Substitutions in a minibinder against a WXG100 family type VII secretion target

The target is a WXG100 family type VII secretion target.

Target sequence: MATGLKGMNTEQGRKLATSCTSDAQQILTITKDLTRQLQETEWYGQDADTFRNSWTSQYTKALKQVATALEGASAHLKKEAAAQDQASGA

Starting binder: MSIEEFKELIKEFPKFLSSDPKKKFLKFLKKVKSKIEEVMESGYEDEELVLALEIVEATIEVLEKSL

All structures and binding outcomes here are computational predictions, and none has been measured.

The first trial is L9→T/L49→I. Binder L9, in helix 1, rests on target Q58 and Y59, and L49, in helix 3, on target A69. Judged against the starting baseline, the predicted hold is neither firmer nor looser, so neither substitution is kept. T9 trades Y59 for S54 and a hydrogen bond to Q58, perhaps an even exchange, while I49 still meets A69.

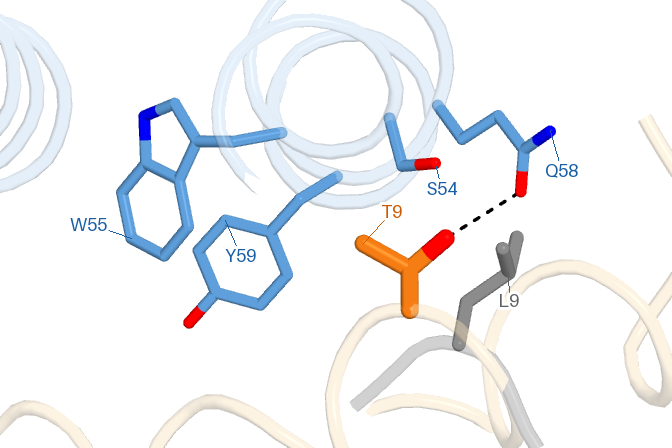
L9→T beside target S54, W55, Q58 and Y59, with the old side chain gray, the new one orange and target residues blue. Dashes in these pictures mark polar contacts in a single prediction; the text follows the consensus of the predictions, so the two can differ.

In F25→Y/E38→D/A52→Q, helix 2 residues F25 and E38 start against target I30/L34 and L16 respectively, and helix 3 residue A52 against V66. Were the binder to take these on, the expected result would be a loss of binding, so the baseline stands. Y25 adds hydrogen bonds to target D33 and Q37, D38 keeps L16, and Q52 bonds to the V66 backbone. Binder I55 loses A62, however, so the bulkier Q52 may be crowding helix 3.

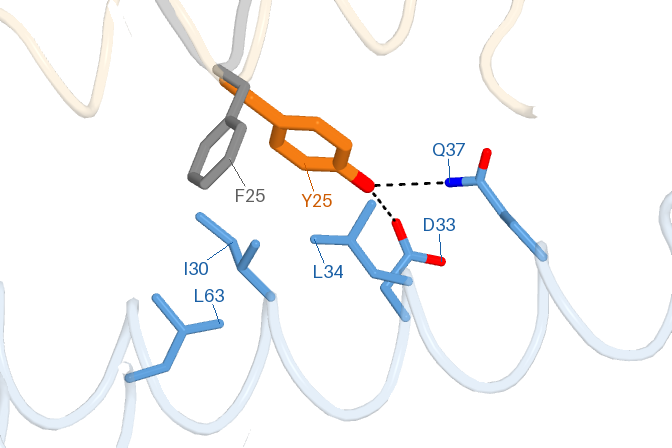
F25→Y with target I30, D33, L34, Q37 and L63.

L9→T/T59→D again replaces the leucine on target Q58 and Y59, along with a helix 3 threonine that has no steady contact. The variant is a predicted equivalent of the baseline and is set aside. Binder D59 hydrogen-bonds to target Y59, possibly offsetting T9's departure from that ring.

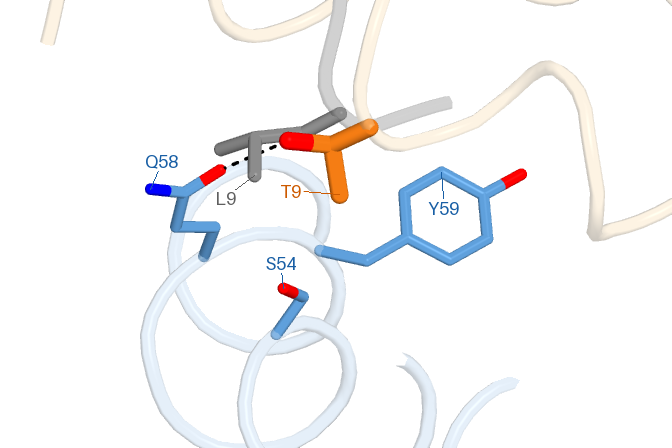
L9→T with target S54, Q58 and Y59.

I10→A/E12→R/P14→Y alters helix 1, where I10 touches target Y59, E12 touches F51 and P14 has no steady partner. This variant is modelled to bind more tightly and becomes the baseline. A10 meets F51, R12 lies against W43 and forms a salt bridge with D47, and Y14 grazes Y59. Binder F6 also shifts toward F51 and S54. Removing a proline and trimming position 10 may help the helix settle, though no substitution can be credited alone.

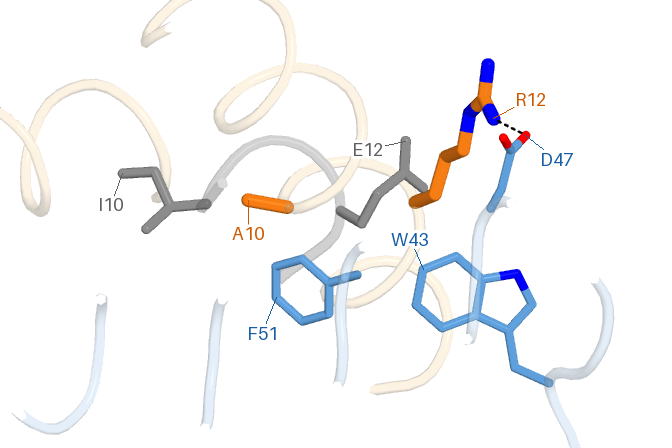
E12→R and I10→A with target W43, D47 and F51, the old binder overlaid on the new pose.

A10→V/I55→V changes the alanine on target F51 and the helix 3 isoleucine on A62 and V66. Against the baseline, the computed hold is looser, and the pair is dropped. V10 meets W55 and Y59 instead, while V55 keeps its partners. Position 10 may have little room, or the shorter V55 may fill its site less well.

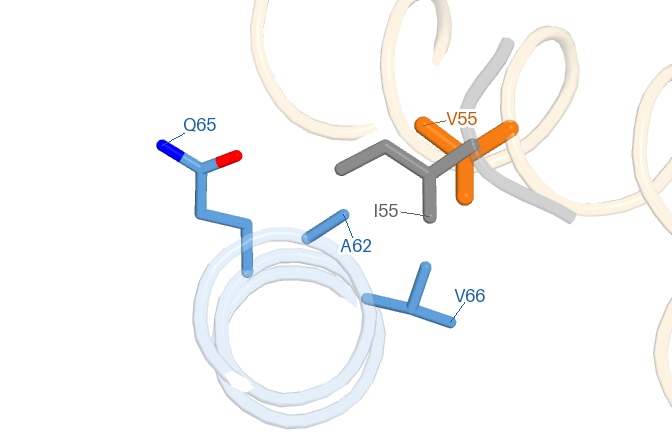
I55→V with target A62, Q65 and V66.

In F16→Y/L49→Y, F16 of helix 1 starts on target T41 and W43, and L49 only brushes A69. Adopting both would bring a large predicted loss of binding, so the baseline stays. Y16 hydrogen-bonds to W43, and Y49 reaches A69 and the A73 backbone. These added bonds do not explain the loss, though burying hydroxyls or wedging a ring against alanines could be costly.

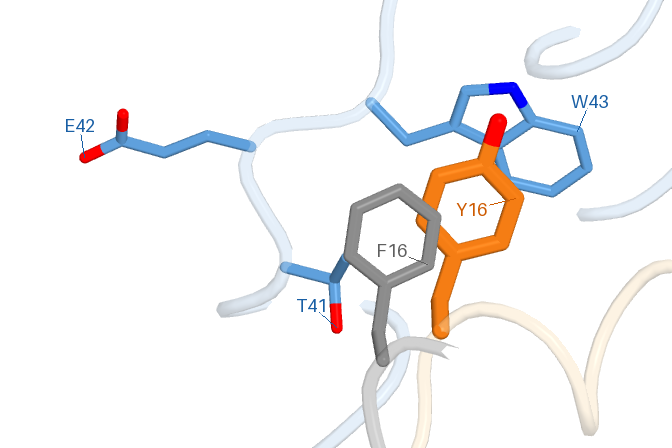
F16→Y with target T41, E42 and W43.

R12→I/F25→T/E38→K replaces the arginine on target W43 and D47, the phenylalanine on I30 and L34, and the glutamate on L16. The variant is expected to be an equivalent binder and is not kept. I12 covers W43 and F51, T25 has no steady contact, and K38 touches M8 and L16. The salt bridge and the F25 ring both seem dispensable, unless the new packing compensates.

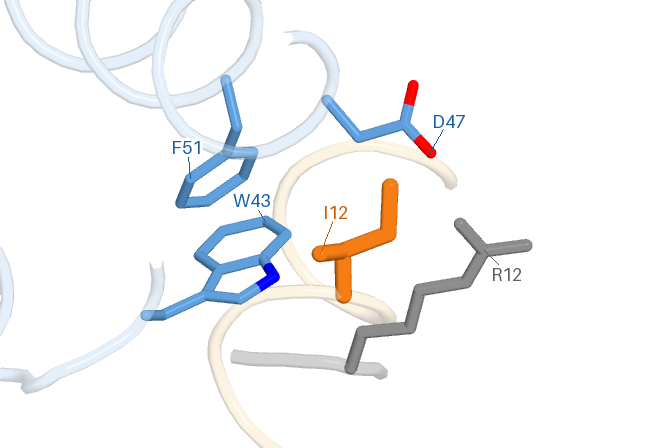
R12→I with target W43, D47 and F51.

In F13→M/P21→K/E45→A, only helix 1 residue F13 starts with steady contacts, on target L38, W43 and F51. Predicted binding is about as tight as before, leaving the baseline unchanged. M13 gives up W43 but adds L34 and W55, suggesting that a flexible chain also suits this hydrophobic patch. K21 hydrogen-bonds to Q37, and loop residue A45 stays clear of the target.

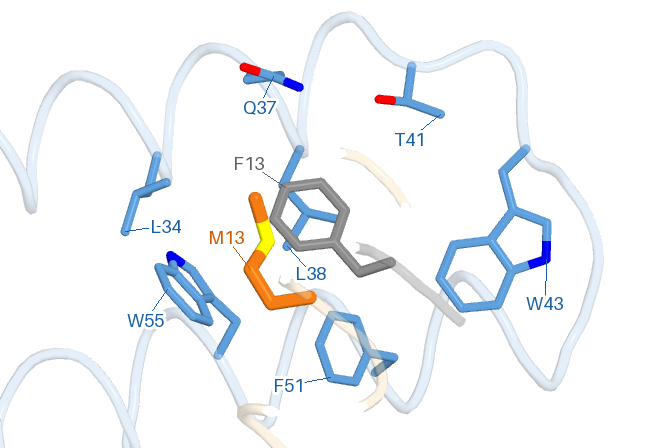
F13→M with target L34, Q37, L38, T41, W43, F51 and W55.

F16→I/V56→E changes the ring on target T41 and W43 and the helix 3 valine on V66. The modelled hold is looser than the baseline's, and both are dropped. Each new residue keeps the same partners, so the cost may lie in their chemistry: I16 lacks a flat aromatic face, and E56 puts a charge against a hydrophobic side chain.

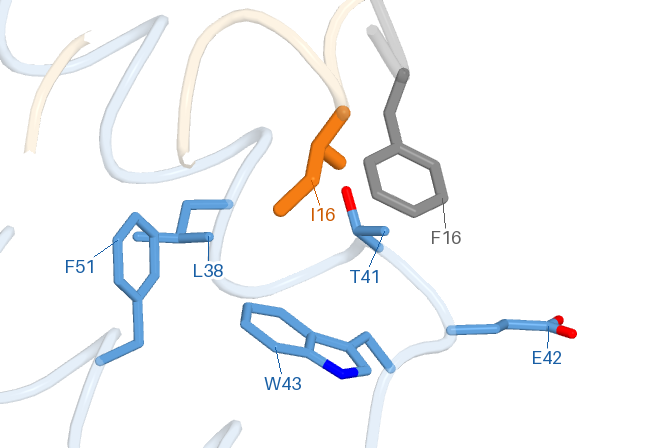
F16→I with target L38, T41, E42, W43 and F51.

F13→M/T59→D replaces the ring on target L38, W43 and F51 and a threonine that in this baseline hydrogen-bonds to target Y59. Taking on both is predicted to improve binding, and the variant becomes the baseline. M13 nestles among L34, L38 and W55, while D59 keeps the hydrogen bond, perhaps as a stronger acceptor. Each appeared earlier in a neutral trial, so the benefit may depend on the pairing or the background.

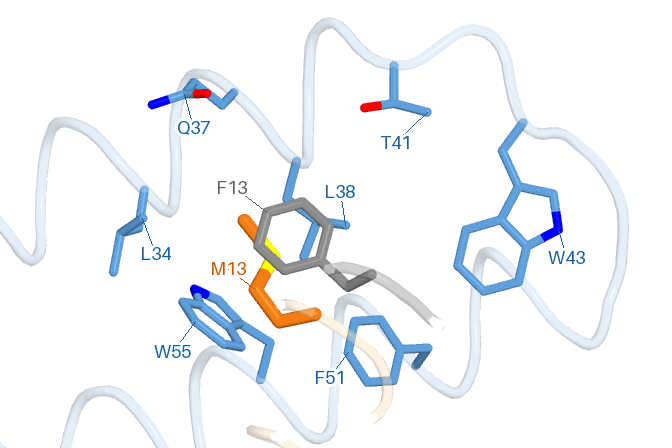
F13→M amid target L34, Q37, L38, T41, W43, F51 and W55.

In Y14→R/I55→D, Y14 starts out hydrogen-bonded to target Y59, and I55 sits on A62 and V66. The variant is computed to be a far weaker binder and is discarded. The pose shifts: R14 only skims E42, D55 skims Q65, and binder F6 leaves Y59 and A62. A carboxylate probably cannot take over the isoleucine's hydrophobic site, and losing the tyrosine may compound this.

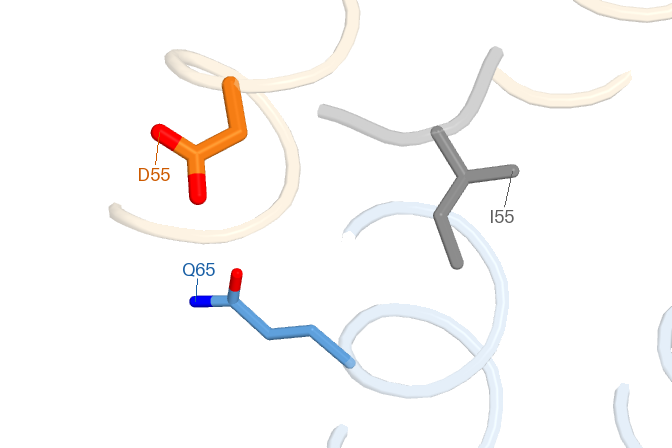
I55→D with target Q65, the old binder overlaid on the new pose.

In E5→M/A10→L/S42→N, E5 of helix 1 grazes target Q58, A10 now touches Y59, and S42, ending helix 2, hydrogen-bonds to the backbone of G4, L5 and K6. The variant is predicted to bind less tightly, so the baseline holds. M5 and L10 keep their partners, but N42 exchanges those bonds for contact with M8, and binder Y14 loses its bond to Y59. Both the lost backbone pairing and crowding at position 10 are plausible causes.

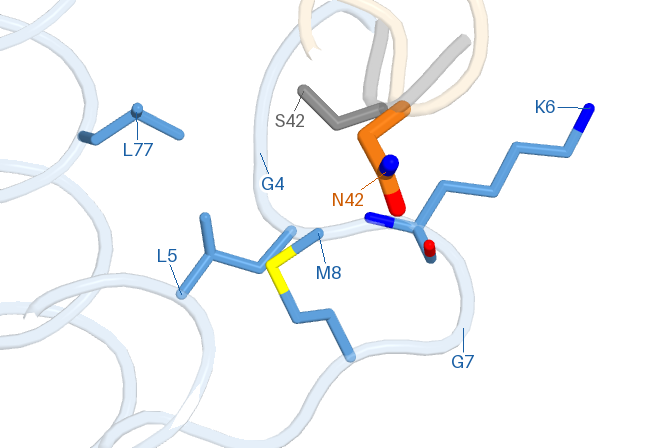
S42→N with target G4, L5, K6, G7, M8 and L77.

I55→D/D59→Y alters the isoleucine on target A62 and V66 and the aspartate bonded to target Y59. Judged against the baseline, the predicted hold is far looser, and neither is kept. No reliable pose emerges, so new contacts cannot be assigned. This second large loss with I55→D casts suspicion on that charge, although it never appears alone.

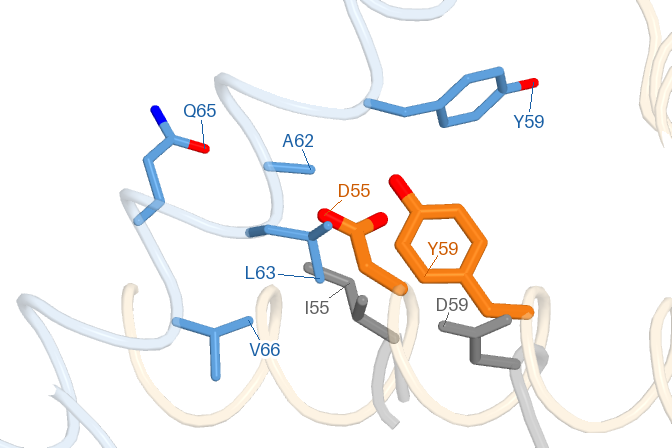
D59→Y and I55→D with target Y59, A62, L63, Q65 and V66.

L17→N/G43→S changes two loop residues, L17 on target L34 and G43 lightly touching G4. Making both would cause a large expected loss of binding, so the baseline remains. The binder repositions, with N17 barely reaching T41 and W43, S43 meeting K6 and L77, and F6 leaving Y59 and A62. The leucine may be a hydrophobic anchor, or the turn may need glycine's flexibility.

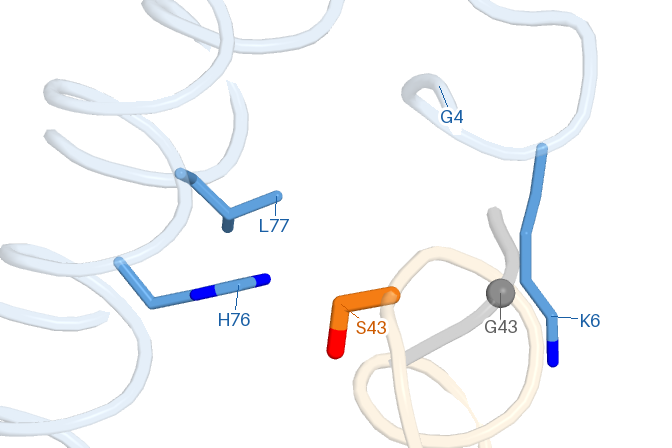
G43→S with target G4, K6, H76 and L77.

F16→N/D59→E replaces the ring on target T41 and W43 and the aspartate bonded to target Y59. The variant is a weaker binder in the model and is dropped. E59 preserves the hydrogen bond, but N16 has no steady contact and neighbouring L17 loses target L34. The missing ring is the likelier cause.

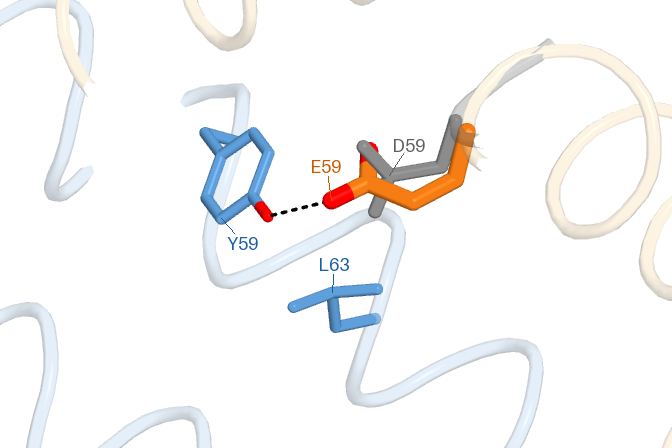
D59→E with target Y59 and L63.

In S2→N/L49→I, S2 near the binder's N-terminus has no steady contact, and L49 brushes target A69. The variant is predicted to bind more tightly and becomes the baseline. I49 sits more fully against A69, while N2 stays off the target. The branched side chain may fit better, but it was part of a neutral trial earlier, and an indirect effect of N2 cannot be excluded.

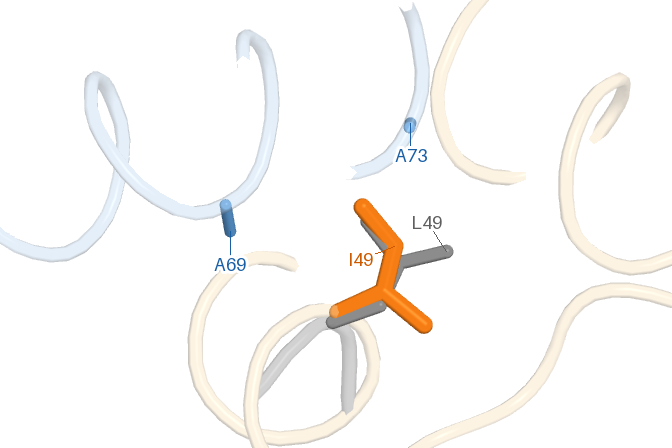
L49→I with target A69 and A73.

The best design carries S2→N/I10→A/E12→R/F13→M/P14→Y/L49→I/T59→D. It has a confidently modelled interface and is predicted to bind far better than the start.

Final binder: MNIEEFKELAKRMYKFLSSDPKKKFLKFLKKVKSKIEEVMESGYEDEEIVLALEIVEADIEVLEKSL

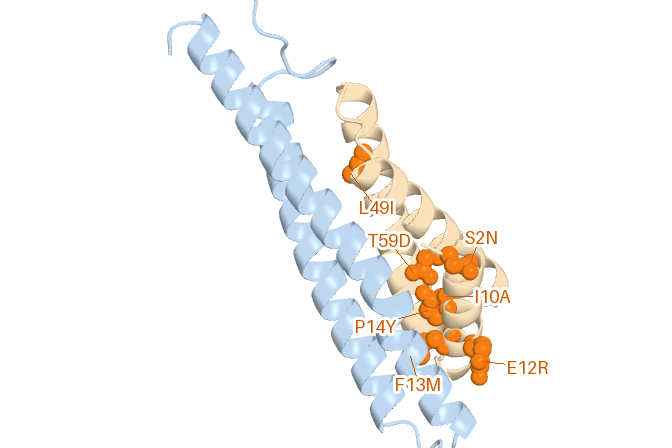
The whole final complex, with the target pale blue, the binder pale orange and side chains that differ from the start as orange spheres.

The predictions favor a largely hydrophobic interface. In helix 1, that means a small A10, methionine or phenylalanine at 13 against target L38 and W55, and F16 on T41 and W43, with L17 following on L34. In helix 3, they favor nonpolar I49, A52, I55 and V56 along target A62, V66 and A69. The favored polar contacts are binder Y14 and D59 to target Y59, and S42 to the K6 backbone, with G43 retained beside it. Binder F6, F28 and K35, which forms a salt bridge with target D23, also line the interface but are untested, while positions 9, 12 and 25 appear more tolerant.

Because substitutions always come in groups, the cautions are inferences. The predictions disfavor acidic residues at 55 or 56, larger side chains at 10 or 52, tyrosine at 49, asparagine at 17 or 42, and every replacement tried for F16. Added hydrogen bonds alone do not reliably improve predicted binding to this target.